# Building a helical binder against an acidic helical surface

Among the target residues that form this site, only one is basic: a lysine near the start of the chain. Around it are many aspartates and glutamates, along with a greasy stretch that ends in a loop bearing an exposed phenylalanine. The target is a DUF1232 domain-containing protein from the Bacteroidota/Chlorobiota group, and the binder is a 70-residue minibinder.

Target sequence: MSKNKISEEFILDEIKTASEDIGNDQIEEIISDEDIIAEKSRRLDTGKFKKFINKVRLSFSLIKDYKSRVYTDIPWRTIAMTAVSLLYFVNPFDMMPDLLPVLGFADDAILFASLFKSIQADLEKYCQWKGLNPEEYF

Starting binder sequence: MSKSRRKKLKRRIYRDDAFIYLSQAIRTLEKVAKESKKLSGEEREKLVKRGAIIIGLNLRIAEKYLELIQ

A model of the two together, with the target as the first chain:
């Protein structure tokens, strides 16, 4: 088994563990971070990060539609895991935000890859429900 | 690559990955400590919990990488 596959397995387990701490307050905090998420997404929306950033935008859209009860045909565990990843993405505690996306993504790619691989079917279903072009995201 | 060199390379990779997640946890802790001094009550509690979720995730990932070195 390659190093990336081993890492993806235990990183996904740790995301699942962290998701047990997600409740309504964390969902509300993510939604209140809309401007921060949008700005960070815009700064990273170049070249090879395009599909990754589009998945982040899709994930945020999903959180909003779930909270407003417009789209609830998805397990809470998927919502909670997505929330962990968005909290990690926004992480307001990073002192060097301009460098973090380059350096952090080189090492954080496995974390987001683990998540998006695990929830891909749920994201595809949501994408179809919302009428979005799946080629923009997958 | 010999068996010994391959084992040494894997240990270096896992060590480097562990340090990255440890570093992220430490930076998060430092910022939470600084920002929480500016807050009180429910706002402070929310900041600390959000920080703890991120810190905990990073530390558990780092711990797992350190286990793989052995």
């Amino acid at each position: 088994m390659s190093k990336n596959k081993i890492s993806e397995e235990f990183i996904l387990d740790e995301i699942k563990t962290a998701s047990e701490d997600i409740g309504n307050d964390q969902i509300e905090e993510i939604i209140s971070d809309e401007d921060i998420i949008a700005e960070k997404s815009r700064r990273l929306d170049t070249g090879k990060f395009k599909k990754f950033i589009n998945k982040v935008r899709l994930s945020f859209s999903l959180i909003k539609d779930y909270k407003s009860r417009v789209y609830t045909d998805i397990p809470w565990r998927t919502i909670a895991m997505t929330a962990v990843s968005l909290l990690y993405f926004v992480n307001p505690f990073d002192m060097m935000p301009d460098l973090l996306p380059v350096l952090g993504f080189a090492d954080d790619a496995i974390l987001f890859a683990s998540l998006f691989k695990s929830i891909q079917a749920d994201l595809e279903k949501y994408c179809q429900w919302k009428g979005l072009n799946p080629e923009e995201y997958f | 690559m010999s068996k010994s060199r391959r084992k040494k390379l894997k240990r270096r990779i896992y060590r480097d990955d562990a340090f990255i997640y440890l570093s992220q946890a430490i930076r998060t802790l430092e910022k939470v400590a600084k920002e929480s001094k500016k807050l009180s009550g429910e706002e402070r509690e929310k900041l600390v919990k959000r920080g703890a979720i991120i810190i905990g995730l990073n530390l558990r990932i780092a711990e797992k990488y350190l286990e793989l070195i052995q």

The lysine is K3, and the phenylalanine is F93. Two binder helices cover the site. Helix 1 runs from K3 past D107 and Y88 toward F93. Helix 2 lies along F10, E14 and D21, and also reaches L87. Structures and binding effects alike are computed, not measured, and could be wrong.

## 1. I54→L and K64→R

Both edits are in the binder's helix 2. In the I54→L, K64→R variant, the binder's predicted hold on the target is stronger, so this becomes the current lead. I54 rests against the target's L87; L54 reaches both L87 and Y88. K64 lies against F10, while R64 keeps that contact, adds E14, and forms salt bridges with D13 and E14. The binder's N58 loses its hydrogen bond to Y88. The new salt bridges probably help, since positive charge suits this acidic stretch, but the two edits are not separated.

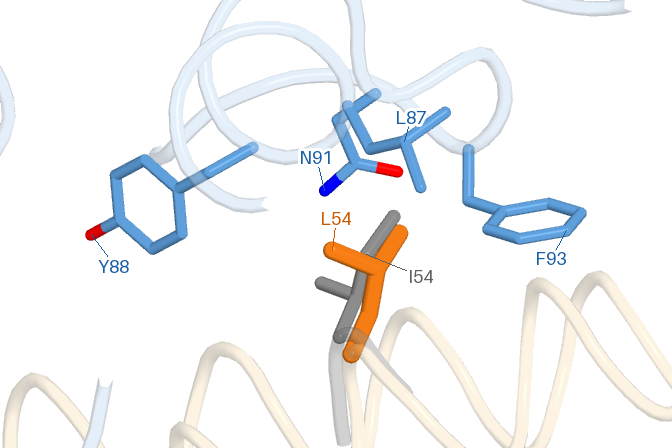
Close-up of I54→L near target residues L87, Y88, N91 and F93, with the old side chain in gray, the new one in orange and the target's residues in blue. Only one of the repeated predictions is pictured each time, with dashes for its possible hydrogen bonds; the text follows the consensus of the predictions, so the two can differ.

## 2. Y21→F and R60→A

One edit falls in each helix. The Y21→F, R60→A change is predicted to hurt binding badly, and the current lead stays. Y21 lies against the target's D107, whereas F21 only grazes Y88. R60 holds E14 through a salt bridge and a hydrogen bond to its backbone, and also covers T17; A60 keeps only a packing contact with E14. R64 loses its salt bridge with D13 as well. Small new contacts from L54, L57 and N58 do not make up for this. A likely reason is that alanine has no charge to offer E14, though F21 may share the blame.

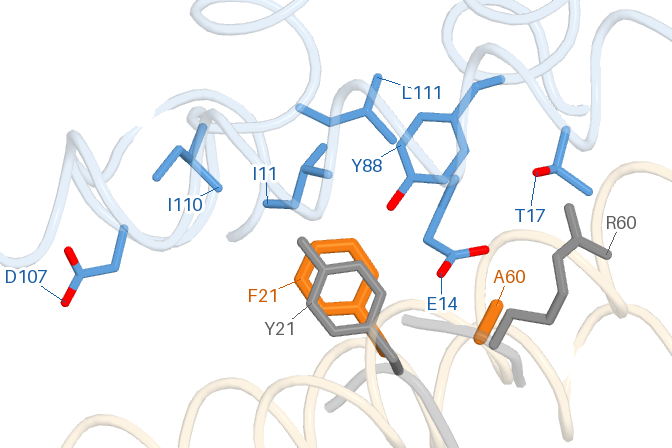
Close-up of R60→A and Y21→F near target residues I11, E14, T17, Y88, D107, I110 and L111.

## 3. L54→M and R60→D

Both edits are in helix 2. L54→M with R60→D makes predicted binding far weaker, and the lead is kept. In the lead, L54 sits against the target's L87 and Y88, and R60 grips E14 and T17. The variant's modelled placement is too uncertain to say what replaces these contacts. R60→D reverses the charge facing E14, which probably causes repulsion. What methionine does at position 54 cannot be judged separately.

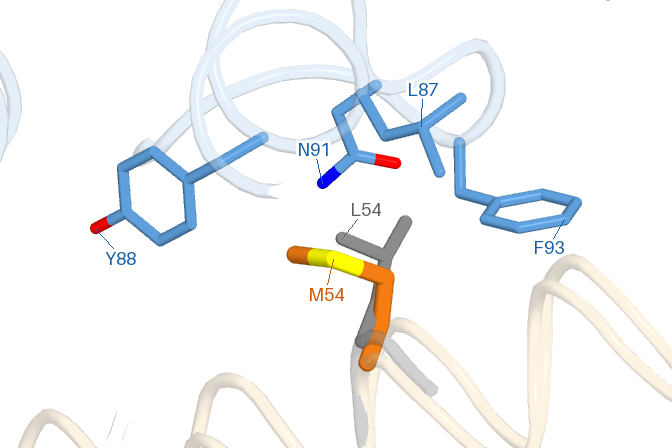
Close-up of L54→M, with the variant laid onto the earlier design's pose, near target residues L87, Y88, N91 and F93.

## 4. I13→K and L57→P

I13 is in helix 1 and L57 in the middle of helix 2. Variant I13→K, L57→P against the target: a large predicted loss in affinity, and the lead stands. I13 makes only marginal contact with the target's K3, while L57 lies against E14 and I15. No reliable model shows where the new side chains go. Proline disrupts helices, so L57→P may well damage the whole of helix 2, although I13→K also places a second positive charge near K3.

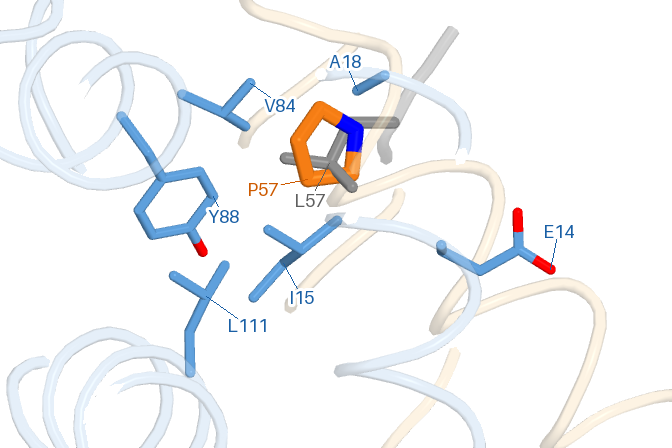
Close-up of L57→P, with the variant laid onto the earlier design's pose, near target residues E14, I15, A18, V84, Y88 and L111.

## 5. I20→V and N58→S

I20 is in helix 1 and N58 in helix 2. The binder with I20→V and N58→S should, by prediction, bind the target far less avidly than the current lead, which is retained. Both edits look mild: each new side chain is slightly smaller and similar in character. In the lead, I20 makes only light contact with the target's D107, and N58 with Y88. The variant has no dependable model, and these slight contacts do not explain so large a loss.

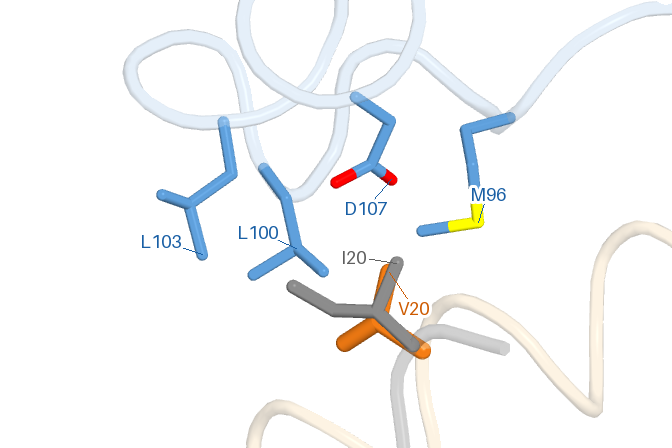
Close-up of I20→V, with the variant laid onto the earlier design's pose, near target residues M96, L100, L103 and D107.

## 6. D17→S and I20→H

These edits sit one helical turn apart in helix 1. In the D17→S, I20→H variant, the binder's predicted hold on the target is stronger, and it becomes the current lead. D17 has no lasting contact with the target; S17 hydrogen-bonds to K3 and D107. I20 only skims D107, whereas H20 lies against it and hydrogen-bonds to D108. Elsewhere there is some trading: I53, L54 and L57 gain contacts with Q26, N91 and A18, while R50 loses P92 and R64 loses its salt bridge with D13. Polar side chains probably suit the two aspartates better than a negative charge or a greasy group, but the edits came as a pair.

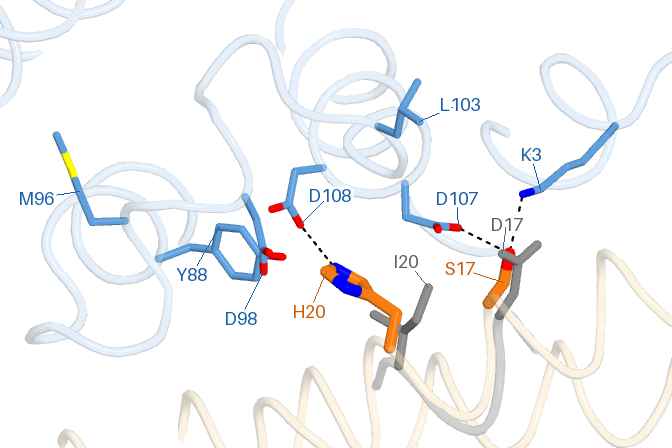
Close-up of I20→H and D17→S near target residues K3, Y88, M96, D98, L103, D107 and D108.

## 7. T28→D and R64→V

T28 is in helix 1, and R64 is the arginine gained earlier in helix 2. The T28→D, R64→V change is predicted to hurt binding severely, and the lead stays. D28 keeps T28's hydrogen bond to the target's N91 and also meets F93. V64 keeps F10 but loses E14, including the salt bridge. R60's hydrogen bond to the E14 backbone goes too, as does Q24's to Y88. New contacts from R50, L54 and L57 fail to compensate. The pair removes a positive charge and adds a negative one at an acidic site, which is a plausible cause.

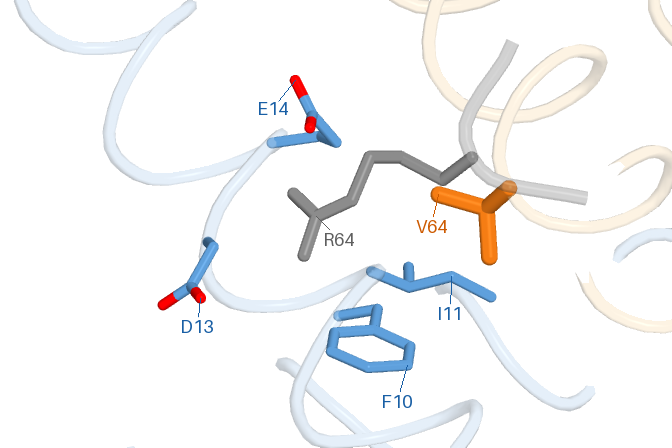
Close-up of R64→V near target residues F10, I11, D13 and E14.

## 8. I13→D and I53→R

I13 is in helix 1, I53 in helix 2. I13→D with I53→R makes predicted binding far weaker, so the lead is unchanged. I13 lies against the target's K3, and I53 against D21 and Q26. On paper, both new charges oppose that of a neighbor: aspartate beside K3, arginine beside D21. The model of the variant cannot be trusted to show whether those pairs form. The known contacts do not explain the loss, but matching charges evidently does not guarantee a good prediction.

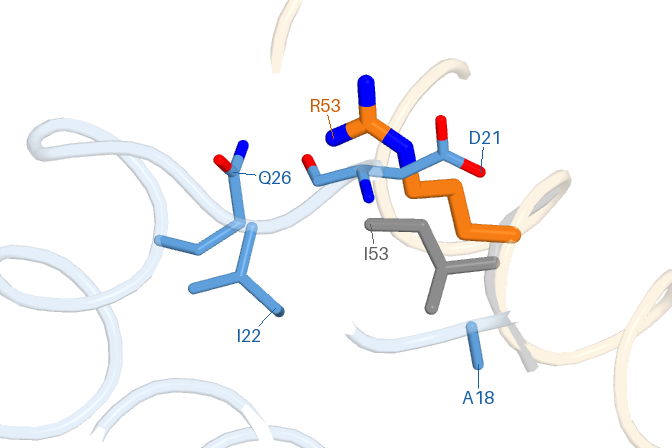
Close-up of I53→R, with the variant laid onto the earlier design's pose, near target residues A18, D21, I22 and Q26.

## 9. S17→H and T28→N

Both edits are in helix 1. Variant S17→H, T28→N against the target: a large predicted loss in affinity, and the lead remains. S17 hydrogen-bonds to the target's K3 and D107; H17 keeps only a faint contact with D107. T28 hydrogen-bonds to N91, while N28 gives that up and lies against F93. I13 and Y65 both lose K3. Histidine is much bulkier than serine and may not fit here, though T28→N could matter just as much.

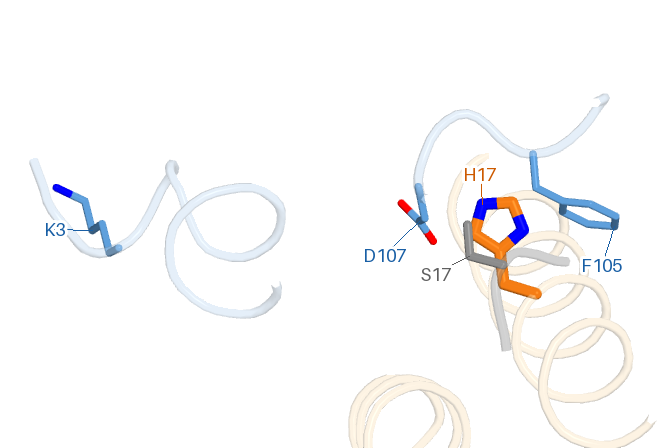
Close-up of S17→H near target residues K3, F105 and D107.

## 10. I13→Q and I61→W

One edit falls in each helix. The binder with I13→Q and I61→W should, by prediction, bind the target far less avidly than the current lead, which is kept. I13 rests on the target's K3, and I61 fills space against I11 and E14. The variant's placement is unresolved, so its new contacts are unknown. Tryptophan is much larger than isoleucine and may be too big for this spot, but the glutamine cannot be cleared.

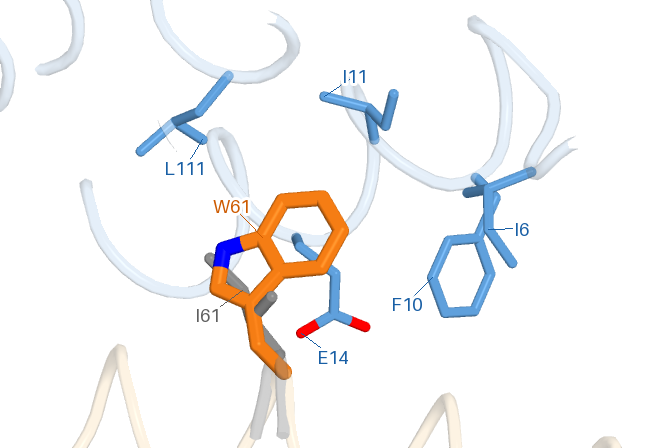
Close-up of I61→W near target residues I6, F10, I11, E14 and L111.

## 11. Y21→V and K46→E

Y21 is in helix 1 and K46 in helix 2. In the Y21→V, K46→E variant, the binder's predicted hold on the target is much weaker, and the lead is retained. Y21 lies against the target's Y88 and D107 and hydrogen-bonds to the D107 backbone. K46 lies against D25. The model does not settle what follows the edits. Glutamate at 46 would set negative against negative at D25, and valine has neither tyrosine's ring nor its hydroxyl; either could contribute.

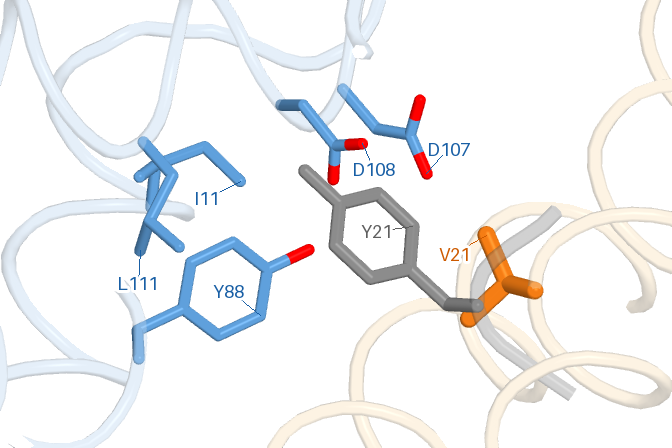
Close-up of Y21→V near target residues I11, Y88, D107, D108 and L111.

## 12. R60→W and I61→V

These are neighbors in helix 2. The R60→W, I61→V change is predicted to hurt binding badly, so the lead holds. R60 has its salt bridge and backbone hydrogen bond with the target's E14, plus contact with T17; I61 lies against I11 and E14. The variant's new contacts cannot be read with any certainty. Tryptophan has no positive charge for E14, which probably matters more than trimming I61 slightly, but the pair does not prove it.

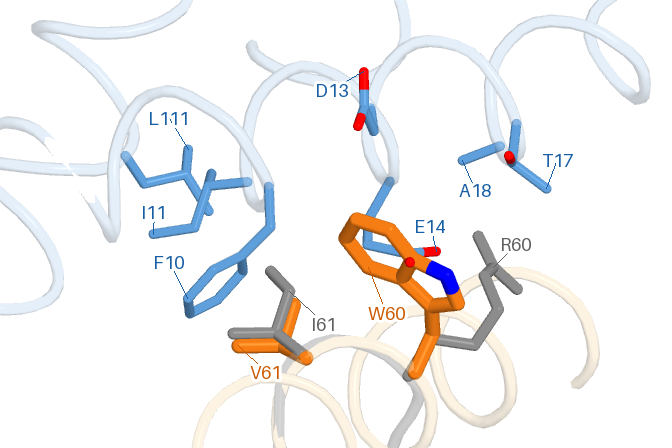
Close-up of R60→W and I61→V, with the variant laid onto the earlier design's pose, near target residues F10, I11, D13, E14, T17, A18 and L111.

## 13. Y21→M and I53→D

Y21 is in helix 1, I53 in helix 2. Y21→M with I53→D makes predicted binding far weaker, and the lead stays. At stake are Y21's contacts with the target's Y88 and D107, including the hydrogen bond to the D107 backbone, and I53's packing against D21 and Q26. What the new side chains do instead is not reliably modelled. Aspartate at 53 would bring a negative charge up to D21, a likely problem, while methionine lacks tyrosine's hydroxyl.

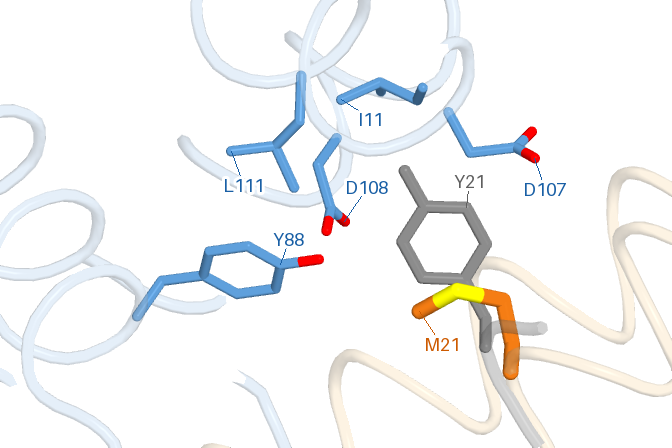
Close-up of Y21→M, with the variant laid onto the earlier design's pose, near target residues I11, Y88, D107, D108 and L111.

## 14. H20→Q and Y21→N

These are adjacent helix 1 positions. Variant H20→Q, Y21→N against the target: a clear predicted loss in affinity, and the lead is kept. H20 lies against the target's D107 and hydrogen-bonds to D108; Q20 makes no lasting contact. N21 still hydrogen-bonds to D107 but loses the packing against Y88 and D107. Y65 picks up contact with D107, and L57 loses A18. Both replacements are polar but lack a ring, so polarity alone seems insufficient here.

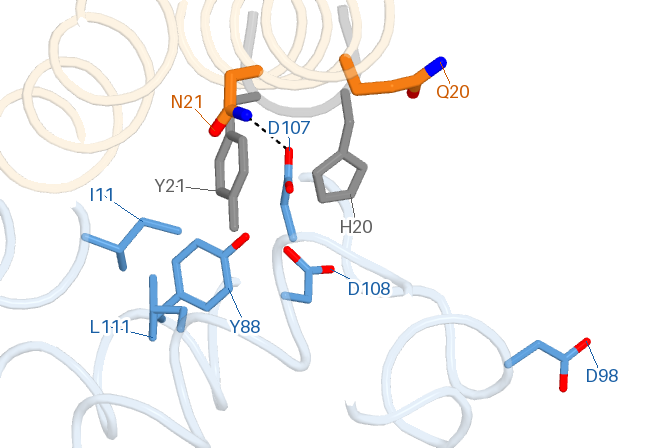
Close-up of Y21→N and H20→Q near target residues I11, Y88, D98, D107, D108 and L111.

## 15. I13→V and Y14→F

Both edits are at the start of helix 1's contact with the target. The binder with I13→V and Y14→F should, by prediction, bind the target about as avidly as the current lead, which therefore stays. V13 still lies against the target's K3. Y14 only brushes K3 and I6, while F14 settles more firmly on K3. K31 loses F93. Valine resembles isoleucine, which probably explains why so little changes at 13.

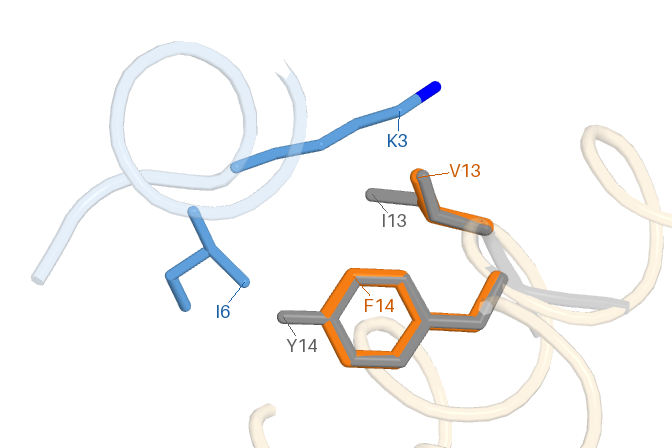
Close-up of Y14→F and I13→V near target residues K3 and I6.

## 16. Q24→G and Y65→D

Q24 is in helix 1 and Y65 near the end of helix 2. In the Q24→G, Y65→D variant, the binder's predicted hold on the target is much weaker, and the lead remains. Q24 hydrogen-bonds to the target's Y88; G24 has no lasting contact. Y65 covers K3, S7 and F10 and hydrogen-bonds to S7, but D65 has only a slight touch on F10. S17 loses its hydrogen bonds to K3 and D107, and Y21 loses its packing against D107. Aspartate is too small to replace tyrosine's broad contact, a likely part of the loss.

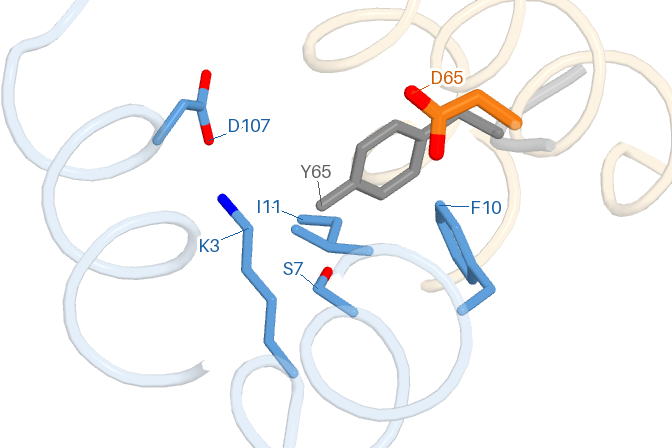
Close-up of Y65→D near target residues K3, S7, F10, I11 and D107.

## 17. I13→V and L54→A

I13 is in helix 1, L54 in helix 2. The I13→V, L54→A change is predicted to hurt binding severely, and the lead stands. L54 lies against the target's L87, Y88 and N91; A54 holds none of them steadily. V13 loses K3 this time, as does Y65, and S17 drops its hydrogen bond to K3. Because I13→V was harmless alongside Y14→F, suspicion falls on L54→A, whose small side chain probably leaves a gap.

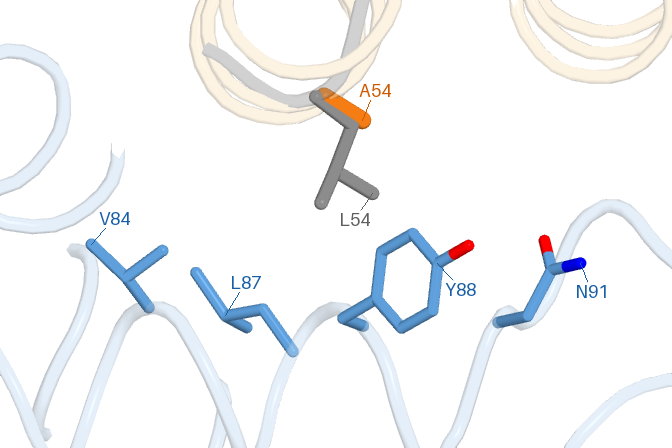
Close-up of L54→A near target residues V84, L87, Y88 and N91.

## 18. R27→E and L68→R

R27 is in helix 1 and L68 near the end of helix 2. R27→E with L68→R makes predicted binding far weaker, and the lead is unchanged. R27 has no lasting contact in the lead, though it formed a salt bridge with the target's D94 in the starting design. L68 lies against F10. The variant's arrangement is too uncertain to interpret. Swapping a greasy side chain for a charged one against F10 may be costly, and R27→E adds negative charge near D94; the two effects cannot be split.

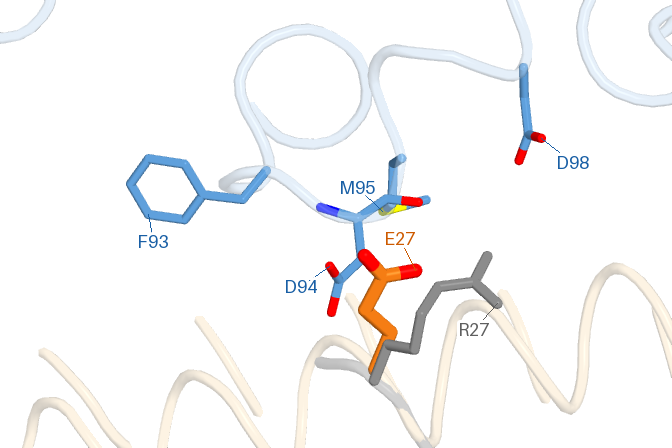
Close-up of R27→E, with the variant laid onto the earlier design's pose, near target residues F93, D94, M95 and D98.

## The final design

The overall best is the lead from trial 6, carrying I54→L, K64→R, D17→S and I20→H. It is predicted to bind far better than the starting design.

Final binder sequence: MSKSRRKKLKRRIYRDSAFHYLSQAIRTLEKVAKESKKLSGEEREKLVKRGAILIGLNLRIAERYLELIQ

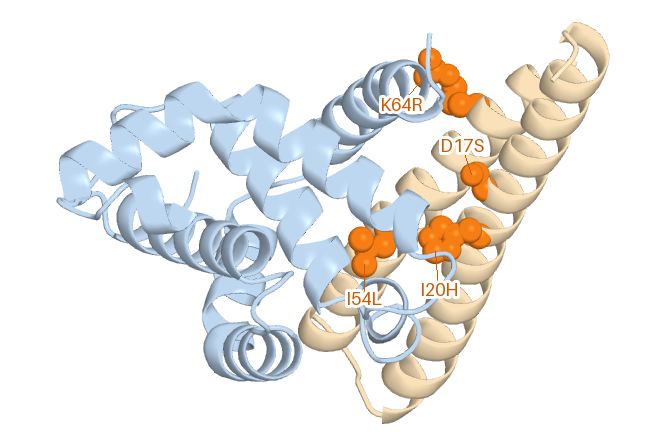
The whole final complex, with the target in pale blue, the binder in pale orange, and the side chains that differ from the start as orange spheres.

## What this target wants from a binder

The predictions favor positive charge along helix 2, facing the target's acids. R60 and R64 both engage E14, and every edit that removed either one came in a far weaker pair. K46 beside D25 fits the same pattern. K49 and R50, which meet D21 and D33, were never edited, so their importance is only inferred from their contacts.

Between those charges, the predictions favor well-sized greasy side chains: L54 against L87 and Y88, L57 against E14, I15 and A18, I61 against I11 and E14, and L68 against F10. I53, beside D21 and Q26, did badly with either charge. Position 13, over K3, seems to accept isoleucine or valine, while its polar and charged replacements all came in much weaker pairs.

On helix 1, the predictions favor small, polar S17 between K3 and D107, H20 by D107 and D108, and Y21 bridging Y88 and D107. None of the four replacements tried for Y21 kept pace, though each had a partner edit. T28 and Q24, which hydrogen-bond to N91 and Y88, look worth keeping, as does Y65 over K3, S7 and F10.

What to avoid, by the same predictions, is added negative charge near the target's acids, proline within a helix, and shrinking the side chain at 54. Since every trial paired two edits, these lessons are strongest where several trials agree, and single edits would be the natural way to test the rest.